The starting design is a 92-residue minibinder set against a bacterial winged helix-turn-helix transcriptional regulator.

Target sequence: MKKNPKKITAPEPHAFTYLTNHSHVLVALDTDPELRVRDLASFVGITERAVQRILSDLEEAGAIKIERVGRRNRYRIQRGGRLRHSLEEHCTIGGLLSWVHSGARSRGGD

Starting binder sequence: GLNLEEVDDIGRNNLAAILDEADSDEEEVEYVKKMGNLVLKALEKSKGDKELFEFAYERFRNELKRGIKYAPKETKKVLKEYLKKVEEIYNQ

A model of the two together, with the target as the first chain:
Amino acid sequence: MKKNPKKITAPEPHAFTYLTNHSHVLVALDTDPELRVRDLASFVGITERAVQRILSDLEEAGAIKIERVGRRNRYRIQRGGRLRHSLEEHCTIGGLLSWVHSGARSRGGD
Amino acid sequence: GLNLEEVDDIGRNNLAAILDEADSDEEEVEYVKKMGNLVLKALEKSKGDKELFEFAYERFRNELKRGIKYAPKETKKVLKEYLKKVEEIYNQ
């Protein structure tokens, strides 16, 4: 496989994030639905192989649909899909994504 | 030998994402053949464990069928050849 030079910034091994990398991929695709695997890997800070696994999980769960436009993929997020843990299953993917984006605009008047 | 986690990992390739990495029709076919050969090798290696073999067959067959729905005409033909080989291995 062809690869660009790595620009992945992985979390510290003993550190954690509050959202899973599945959520991170969804956020990235919500921002730009035509990202390539290599771009997703760079943005999320994980390997391209890990991105492929996540995309497989998301597609199988019905969280995303993948269309081919020319040679490029376009990802459509199924925003009405529910989150997958019993503590969160009353919430939707769209709700999660809206919450994440609202944090970037939480200053008054935005 | 292969185990369930390794088979599942191989089956979690996303063919649409793999095809999107290609910059030409030739590269597209090259990537599909690499994935297809990995799939056939893994399926053959799983034969010694009935439960693993059944899981591998279902997993790999479904991934190839998804790729066939996605792929353009030339790549689709190659994927169908791999699907046929998967079926042949299973039915032996």

The binder's helix 1 lies along the target helix carrying Arg49, Arg53 and Glu59. Acidic residues from the end of helix 1 into helix 2 meet target Arg36, Arg38, Arg68, Arg71 and Arg72, while helix 3 reaches target Glu60 and Ile66. All structures and effects on binding here are computed predictions, not measurements. Each mutant is compared with the reference, the best design so far.

## Mutant 1

Problem: Binder Leu19 in helix 1 grazes target Arg68, loop residue Ala22 makes a backbone hydrogen bond to target Arg72, and Tyr31 in helix 2 has no stable contact. Is L19Y/A22Y/Y31S an improvement or a regression?

Solution: A large predicted regression, with no reliable placement on the target. The new tyrosines may crowd the interface, or losing Tyr31 may loosen the fold, but the effects cannot be separated.

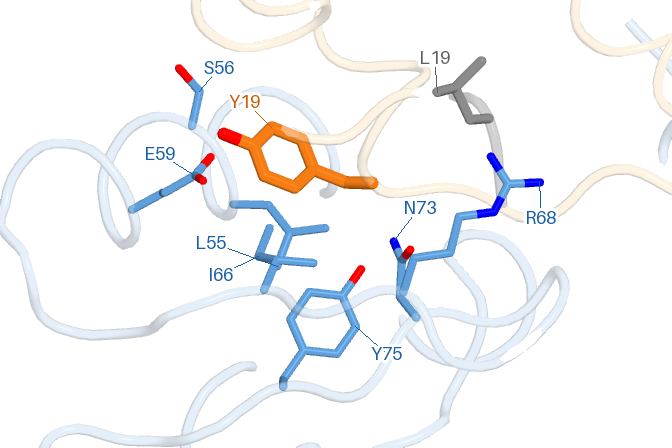
L19Y is overlaid on the reference pose near target Leu55, Ile66 and Arg68, with the old side chain gray, the new one orange and target residues blue. Dashes in these pictures mark polar contacts in a single prediction; the text counts only contacts that most of the models share.

## Mutant 2

Problem: Binder Asn14 in helix 1 rests against target Leu55 and hydrogen-bonds to target Glu59. Is N14W a help, a hindrance or neither?

Solution: A predicted hindrance, and the binding arrangement becomes uncertain. Tryptophan is probably too bulky to replace a small amide here.

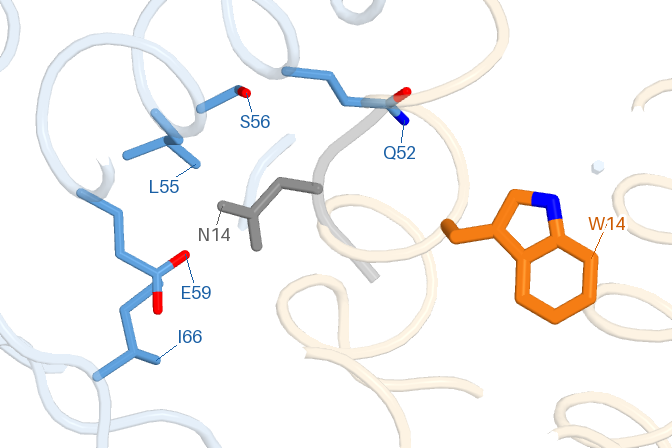
N14W is overlaid on the reference pose near target Leu55 and Glu59.

## Mutant 3

Problem: Binder Glu28 in helix 2 forms salt bridges with target Arg68 and Arg71. Characterise the outcome of E28L.

Solution: Predicted binding is severely impaired, and no dependable pose emerges. Leucine cannot pair with either arginine, which suggests that the carboxylate anchors this end of the binder.

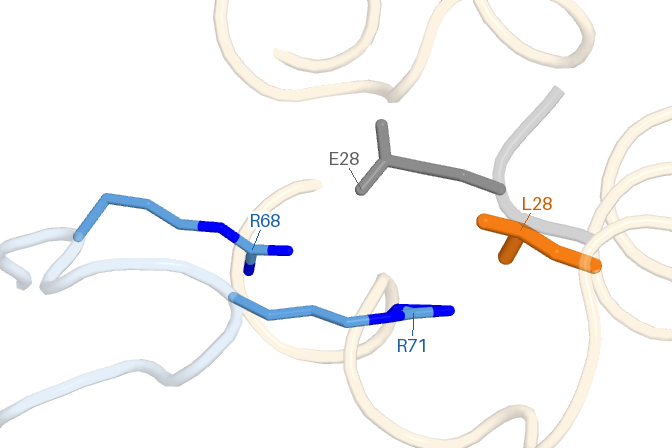
E28L is shown with target Arg68 and Arg71.

## Mutant 4

Problem: Binder Leu15 in helix 1 makes no consistent target contact. Should L15F be prioritized?

Solution: Yes; predicted binding rises, and L15F enters the reference. Phe15 also lacks consistent contact, and binder Asp20 and Ala22 lose backbone hydrogen bonds to target Arg72, so the contacts do not explain the gain.

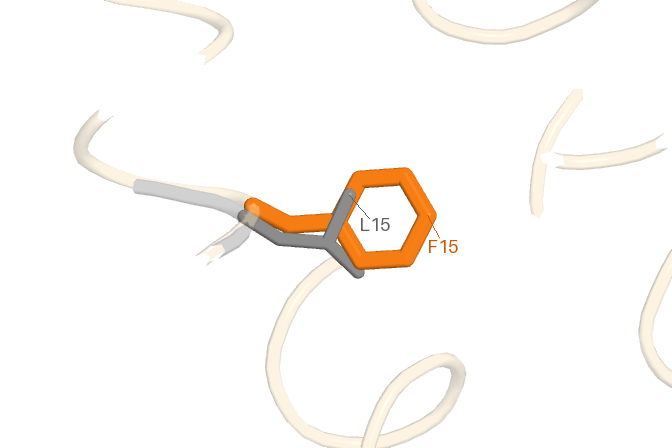
L15F is shown with no target residue close enough to draw.

## Mutant 5

Problem: In the binder's loop, Ala22 brushes target Arg36 and Arg71, Asp23 forms a salt bridge with target Arg36, and Ser24 makes a backbone hydrogen bond to target Arg71. How does A22D/D23N/S24W stack up against the reference?

Solution: Far behind in predicted binding, with no trustworthy pose. Moving the charge and adding a large ring may disrupt the loop, though no single substitution can be blamed.

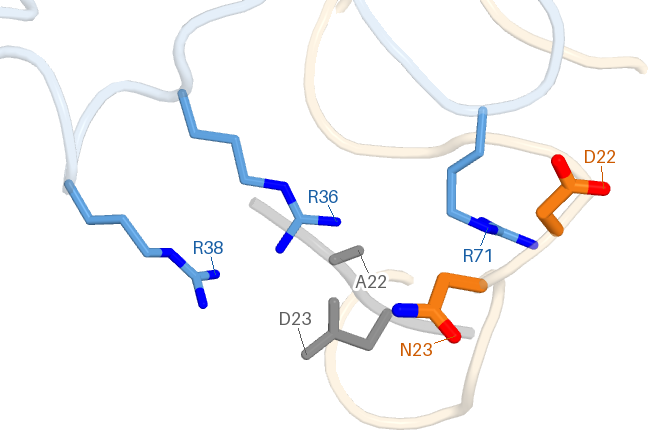
A22D and D23N are overlaid on the reference pose near target Arg36, Arg38 and Arg71.

## Mutant 6

Problem: Binder Glu63 in helix 3 has no regular partner on the target. Is E63F an improvement or a regression?

Solution: A predicted improvement, and it is kept. Phe63 finds no regular partner either. Binder Leu19 now leans on target Arg68, binder Pro72 leaves it, and binder Asn13 loses a hydrogen bond to target Arg49. The benefit may be indirect, through packing within the binder.

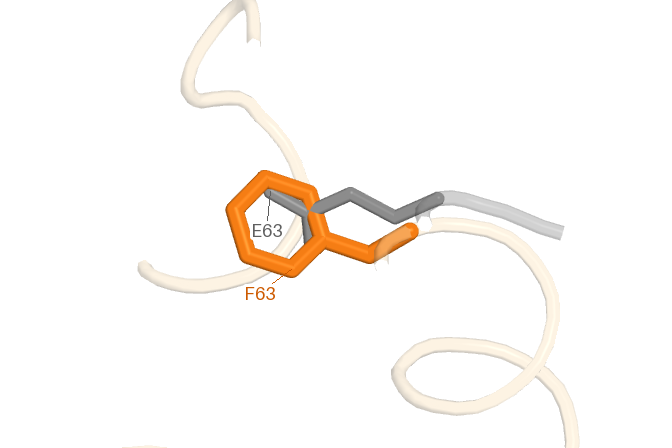
E63F is shown with no target residue in drawing range.

## Mutant 7

Problem: Binder Asp20, at the end of helix 1, pairs with target Arg72 and hydrogen-bonds to the target's Asn73 backbone. In the binder's loop, Glu21 engages target Val37 and Arg38, and Asp23 pairs with target Arg36. What is the verdict on D20S/E21D/D23F?

Solution: A major predicted hindrance. The binder shifts, with Ser20 only skimming the target, Asp21 contacting target Arg36 and Val37, and Phe23 making a backbone hydrogen bond to target Arg71. Losing salt bridges at all three positions plausibly outweighs the new contacts.

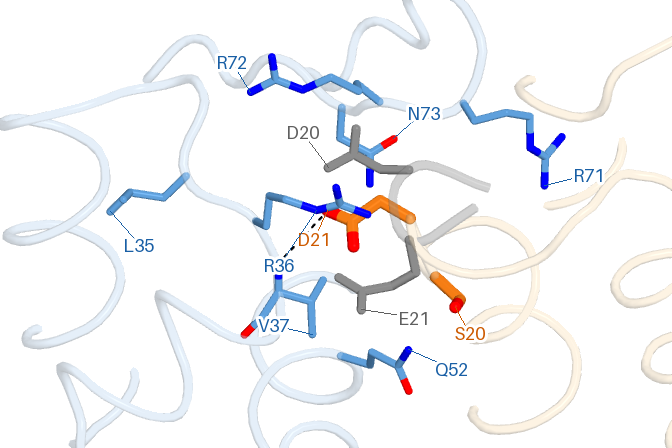
E21D and D20S are shown with target Arg36, Val37, Arg72 and Asn73.

## Mutant 8

Problem: Binder Ala22 in the loop only grazes target Arg71. Characterise the outcome of A22L.

Solution: Modelled binding is greatly impaired. Leu22 makes the same faint contact. Binder Ile18 gains packing against target Gln52, but binder Leu19 leaves target Arg68, and binder Glu21 loses contacts with target Val37 and Arg38. The loop's shape seems to need a small residue here.

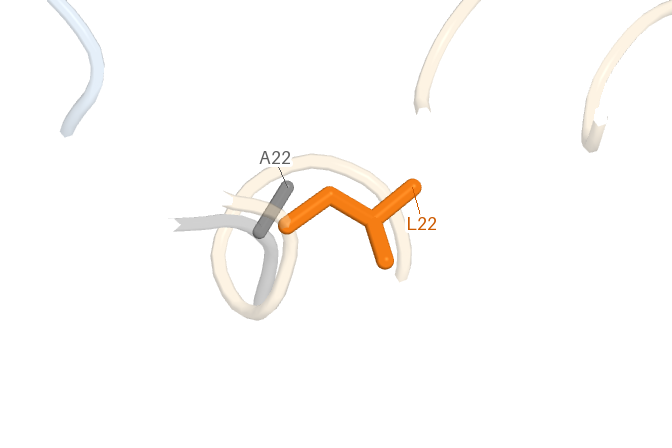
A22L is shown with no target residue near enough to include.

## Mutant 9

Problem: Binder Arg12 in helix 1 forms a salt bridge with target Asp57 and lies against target Arg53 despite their like charges. Should R12L be prioritized?

Solution: No; predicted binding falls. Leu12 still meets target Arg53 and adds a backbone hydrogen bond to target Ser56, but it probably covers too little surface to repay the lost salt bridge.

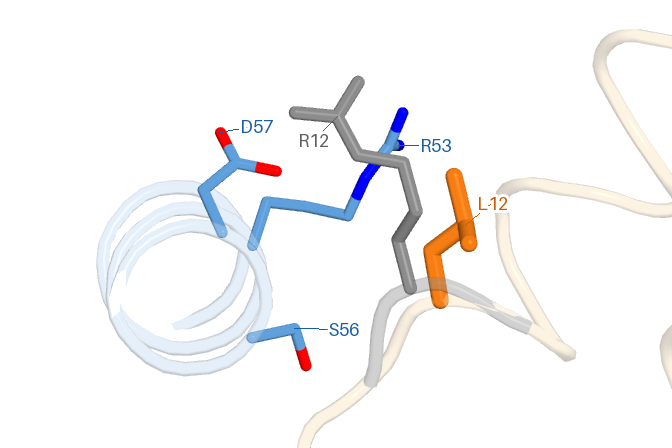
R12L is shown with target Arg53, Ser56 and Asp57.

## Mutant 10

Problem: Binder Ala16 in helix 1 sits against target Ile66 and makes a backbone hydrogen bond to target Asn73. How does A16S compare with the reference?

Solution: Behind it in predicted binding. Ser16 keeps both contacts, but binder Tyr70 loses its packing against target Glu59 and Ile66. A hydroxyl may be poorly suited to the nonpolar surface of that isoleucine.

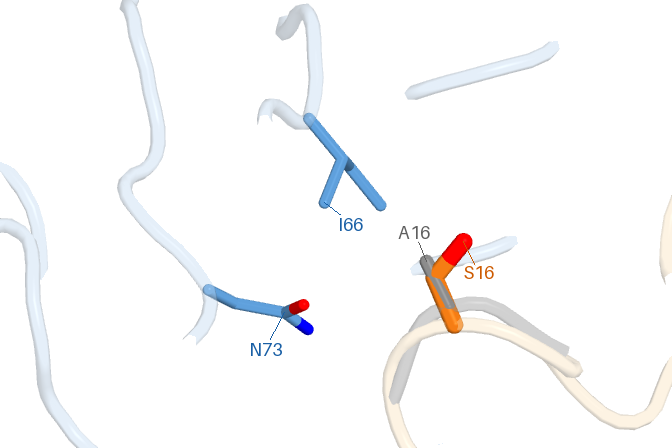
A16S is shown with target Ile66 and Asn73.

## Mutant 11

Problem: Binder Arg12 contacts target Arg53 and Asp57, binder Asp20 engages target Arg72 and Asn73, and binder Asp25 in helix 2 pairs with target Arg71. Is R12F/D20I/D25E an improvement or a regression?

Solution: A predicted improvement, and all three substitutions carry forward. Phe12 spreads across target Arg49, Gln52, Arg53 and Ser56, while Ile20 and Glu25 merely brush target Gln52 and Arg71, respectively. The binder repositions, so that its Phe15 meets target Ser56 and Glu59, its Asp8 pairs with target Arg53, and its Asn14 loses contacts. An aromatic ring suits the long side chains of arginine and glutamine, which may help, but the credit belongs to the combination.

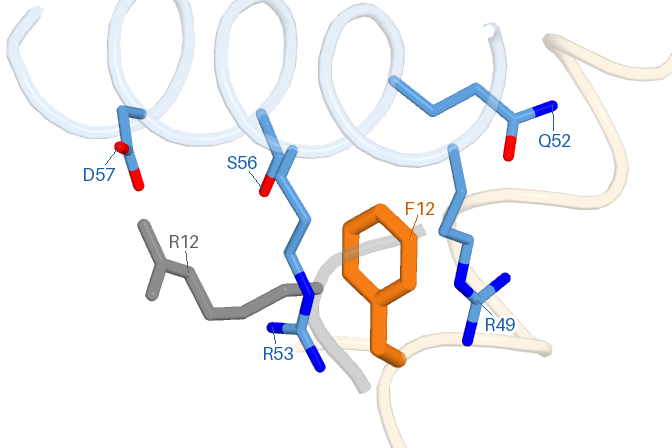
R12F is shown with target Arg49, Gln52, Arg53, Ser56 and Asp57.

## Mutant 12

Problem: Binder Phe12 covers target Arg49, Gln52, Arg53 and Ser56. Is F12D a help, a hindrance or neither?

Solution: A large predicted hindrance. Asp12 forms a salt bridge with target Arg49, touches target Arg53 and hydrogen-bonds to target Ser56, yet hydrogen bonds to target Arg68 and Glu60 disappear elsewhere. Broad packing apparently matters more here than complementary charge.

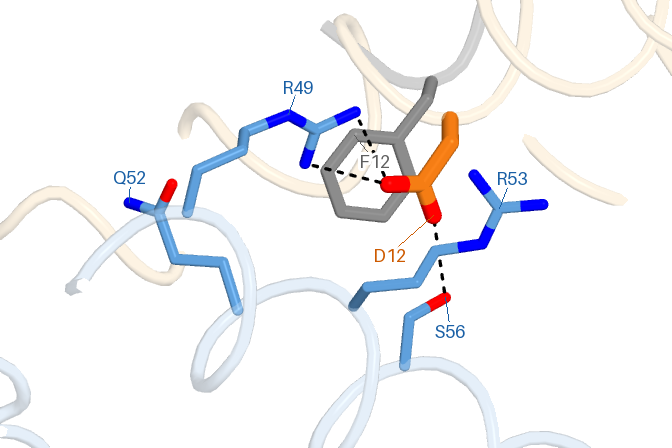
F12D is shown with target Arg49, Gln52, Arg53 and Ser56.

## Mutant 13

Problem: Binder Ile20 in helix 1 only skims target Gln52. Characterise the outcome of I20M.

Solution: Predicted binding is essentially unchanged, so Ile20 stays. Met20 makes the same marginal contact, while binder Glu21 trades packing against target Arg36 for contacts with target Arg72 and Asn73. In this pose, position 20 seems to accept either hydrophobic shape.

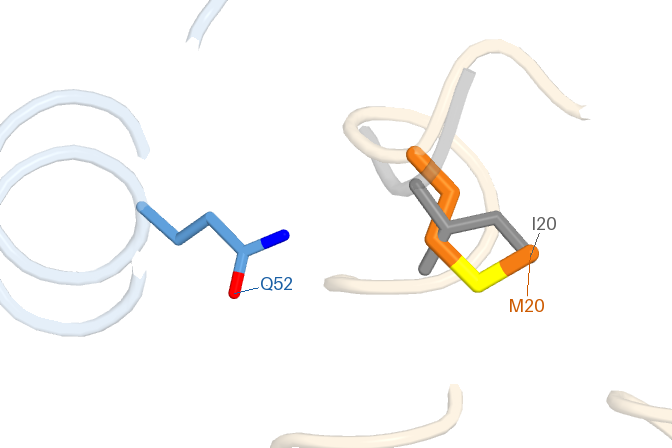
I20M is shown with target Gln52.

## Mutant 14

Problem: Binder Phe63 in helix 3 now lightly touches target Arg53 and Ser56. Should the reversion F63E be prioritized?

Solution: No; computed binding falls. Glu63 holds no lasting contact, and binder Arg59, Asn62 and Arg66 each lose an interaction with target Glu60. Phenylalanine has now beaten glutamate in both poses, perhaps by steadying helix 3.

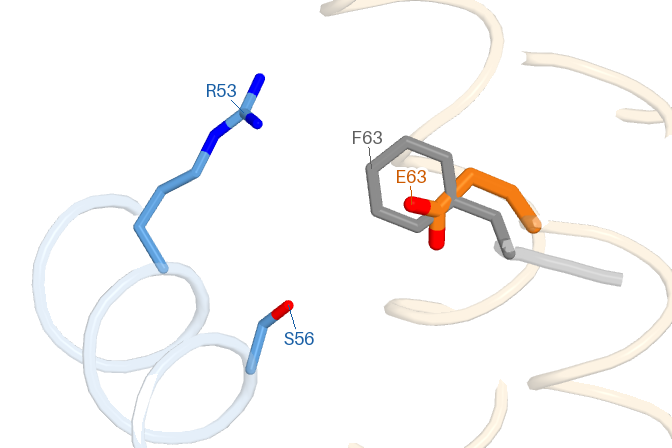
F63E is shown with target Arg53 and Ser56.

## Mutant 15

Problem: Binder Glu25 in helix 2 just reaches target Arg71. How does E25R stack up against the reference?

Solution: Behind it in modelled binding. Arg25 brings positive charge close to target Arg68, and binder Glu28 loses its salt bridge to target Arg71. Repulsion from this basic patch is the likely cause.

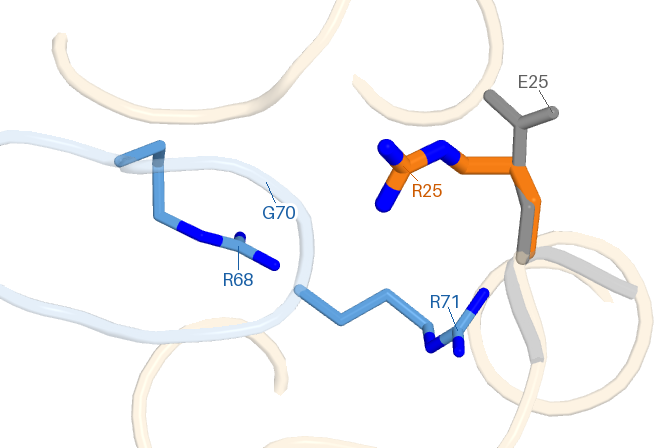
E25R is shown with target Arg68, Gly70 and Arg71.

## Mutant 16

Problem: Binder Gly67 in helix 3 makes no sustained target contact. Is G67A an improvement or a regression?

Solution: A predicted improvement, and it joins the reference. Ala67 also lacks sustained contact, though binder Glu21 gains packing against target Asn73 and a hydrogen bond to its backbone. Alanine favors helices more than glycine does, so it may stabilize the binder.

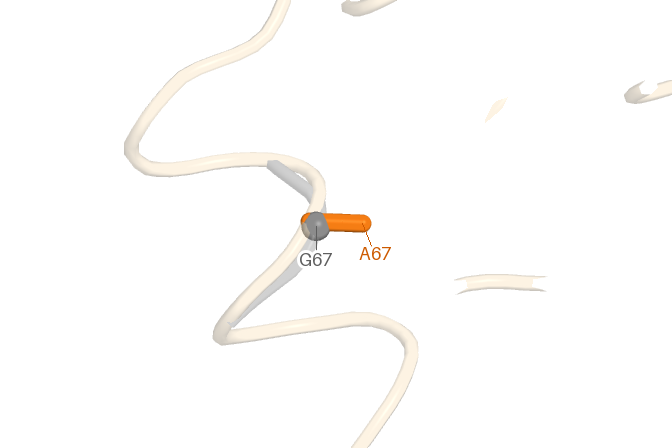
G67A is shown with no target residue close enough to draw.

## Mutant 17

Problem: Binder Phe15 in helix 1 rests against target Ser56 and Glu59. What is the verdict on F15I?

Solution: A major predicted hindrance. Ile15 only grazes target Ser56, and binder Glu21 loses its salt bridge to target Arg36. The shorter, branched side chain probably cannot match the ring's reach.

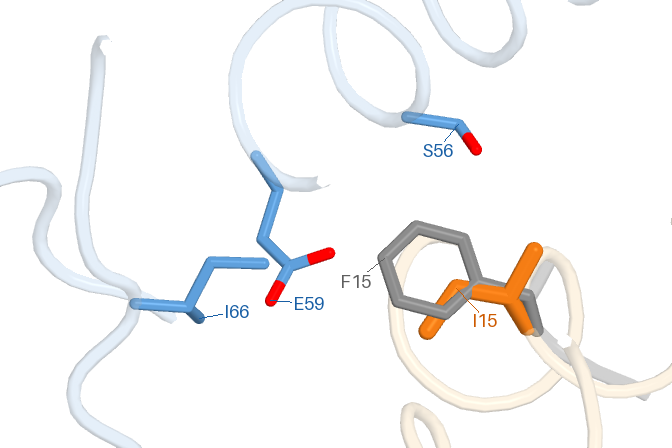
F15I is shown with target Ser56, Glu59 and Ile66.

## What this target wants

The best design is mutant 16, which carries R12F/L15F/D20I/D25E/E63F/G67A and is predicted to bind far better than the start.

Final binder sequence: GLNLEEVDDIGFNNFAAILIEADSEEEEVEYVKKMGNLVLKALEKSKGDKELFEFAYERFRNFLKRAIKYAPKETKKVLKEYLKKVEEIYNQ

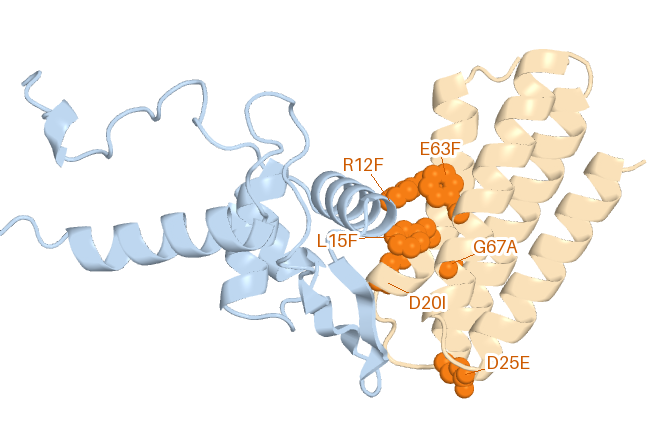
The final complex shows the target in pale blue and the binder in pale orange, with side chains that differ from the start as orange spheres.

The predictions favor aromatic side chains at binder positions 12 and 15, lying along the target helix from Arg49 to Glu59, with binder Leu19 against target Gln52 and Leu55. Around this packing, they favor matching charges. Binder Asp8 and Asp9 face the target's Arg49 and Arg53 patch, binder Glu21 pairs with target Arg36, and binder Glu28 bridges target Arg68 and Arg71. From helix 3, binder Asn62, Arg66, Lys69 and Tyr70 meet the acidic patch of target Glu59 and Glu60.

Binder residues with little direct contact also count: the predictions prefer phenylalanine at 63 and alanine at 22 and 67, as well as alanine at 16 in the earlier pose. Position 20 accepts isoleucine or methionine. They argue against smaller replacements for the rings at 12 and 15, bulk at 22, positive charge at 25, removal of the acid at 28 and, at least in the starting pose, tryptophan at 14.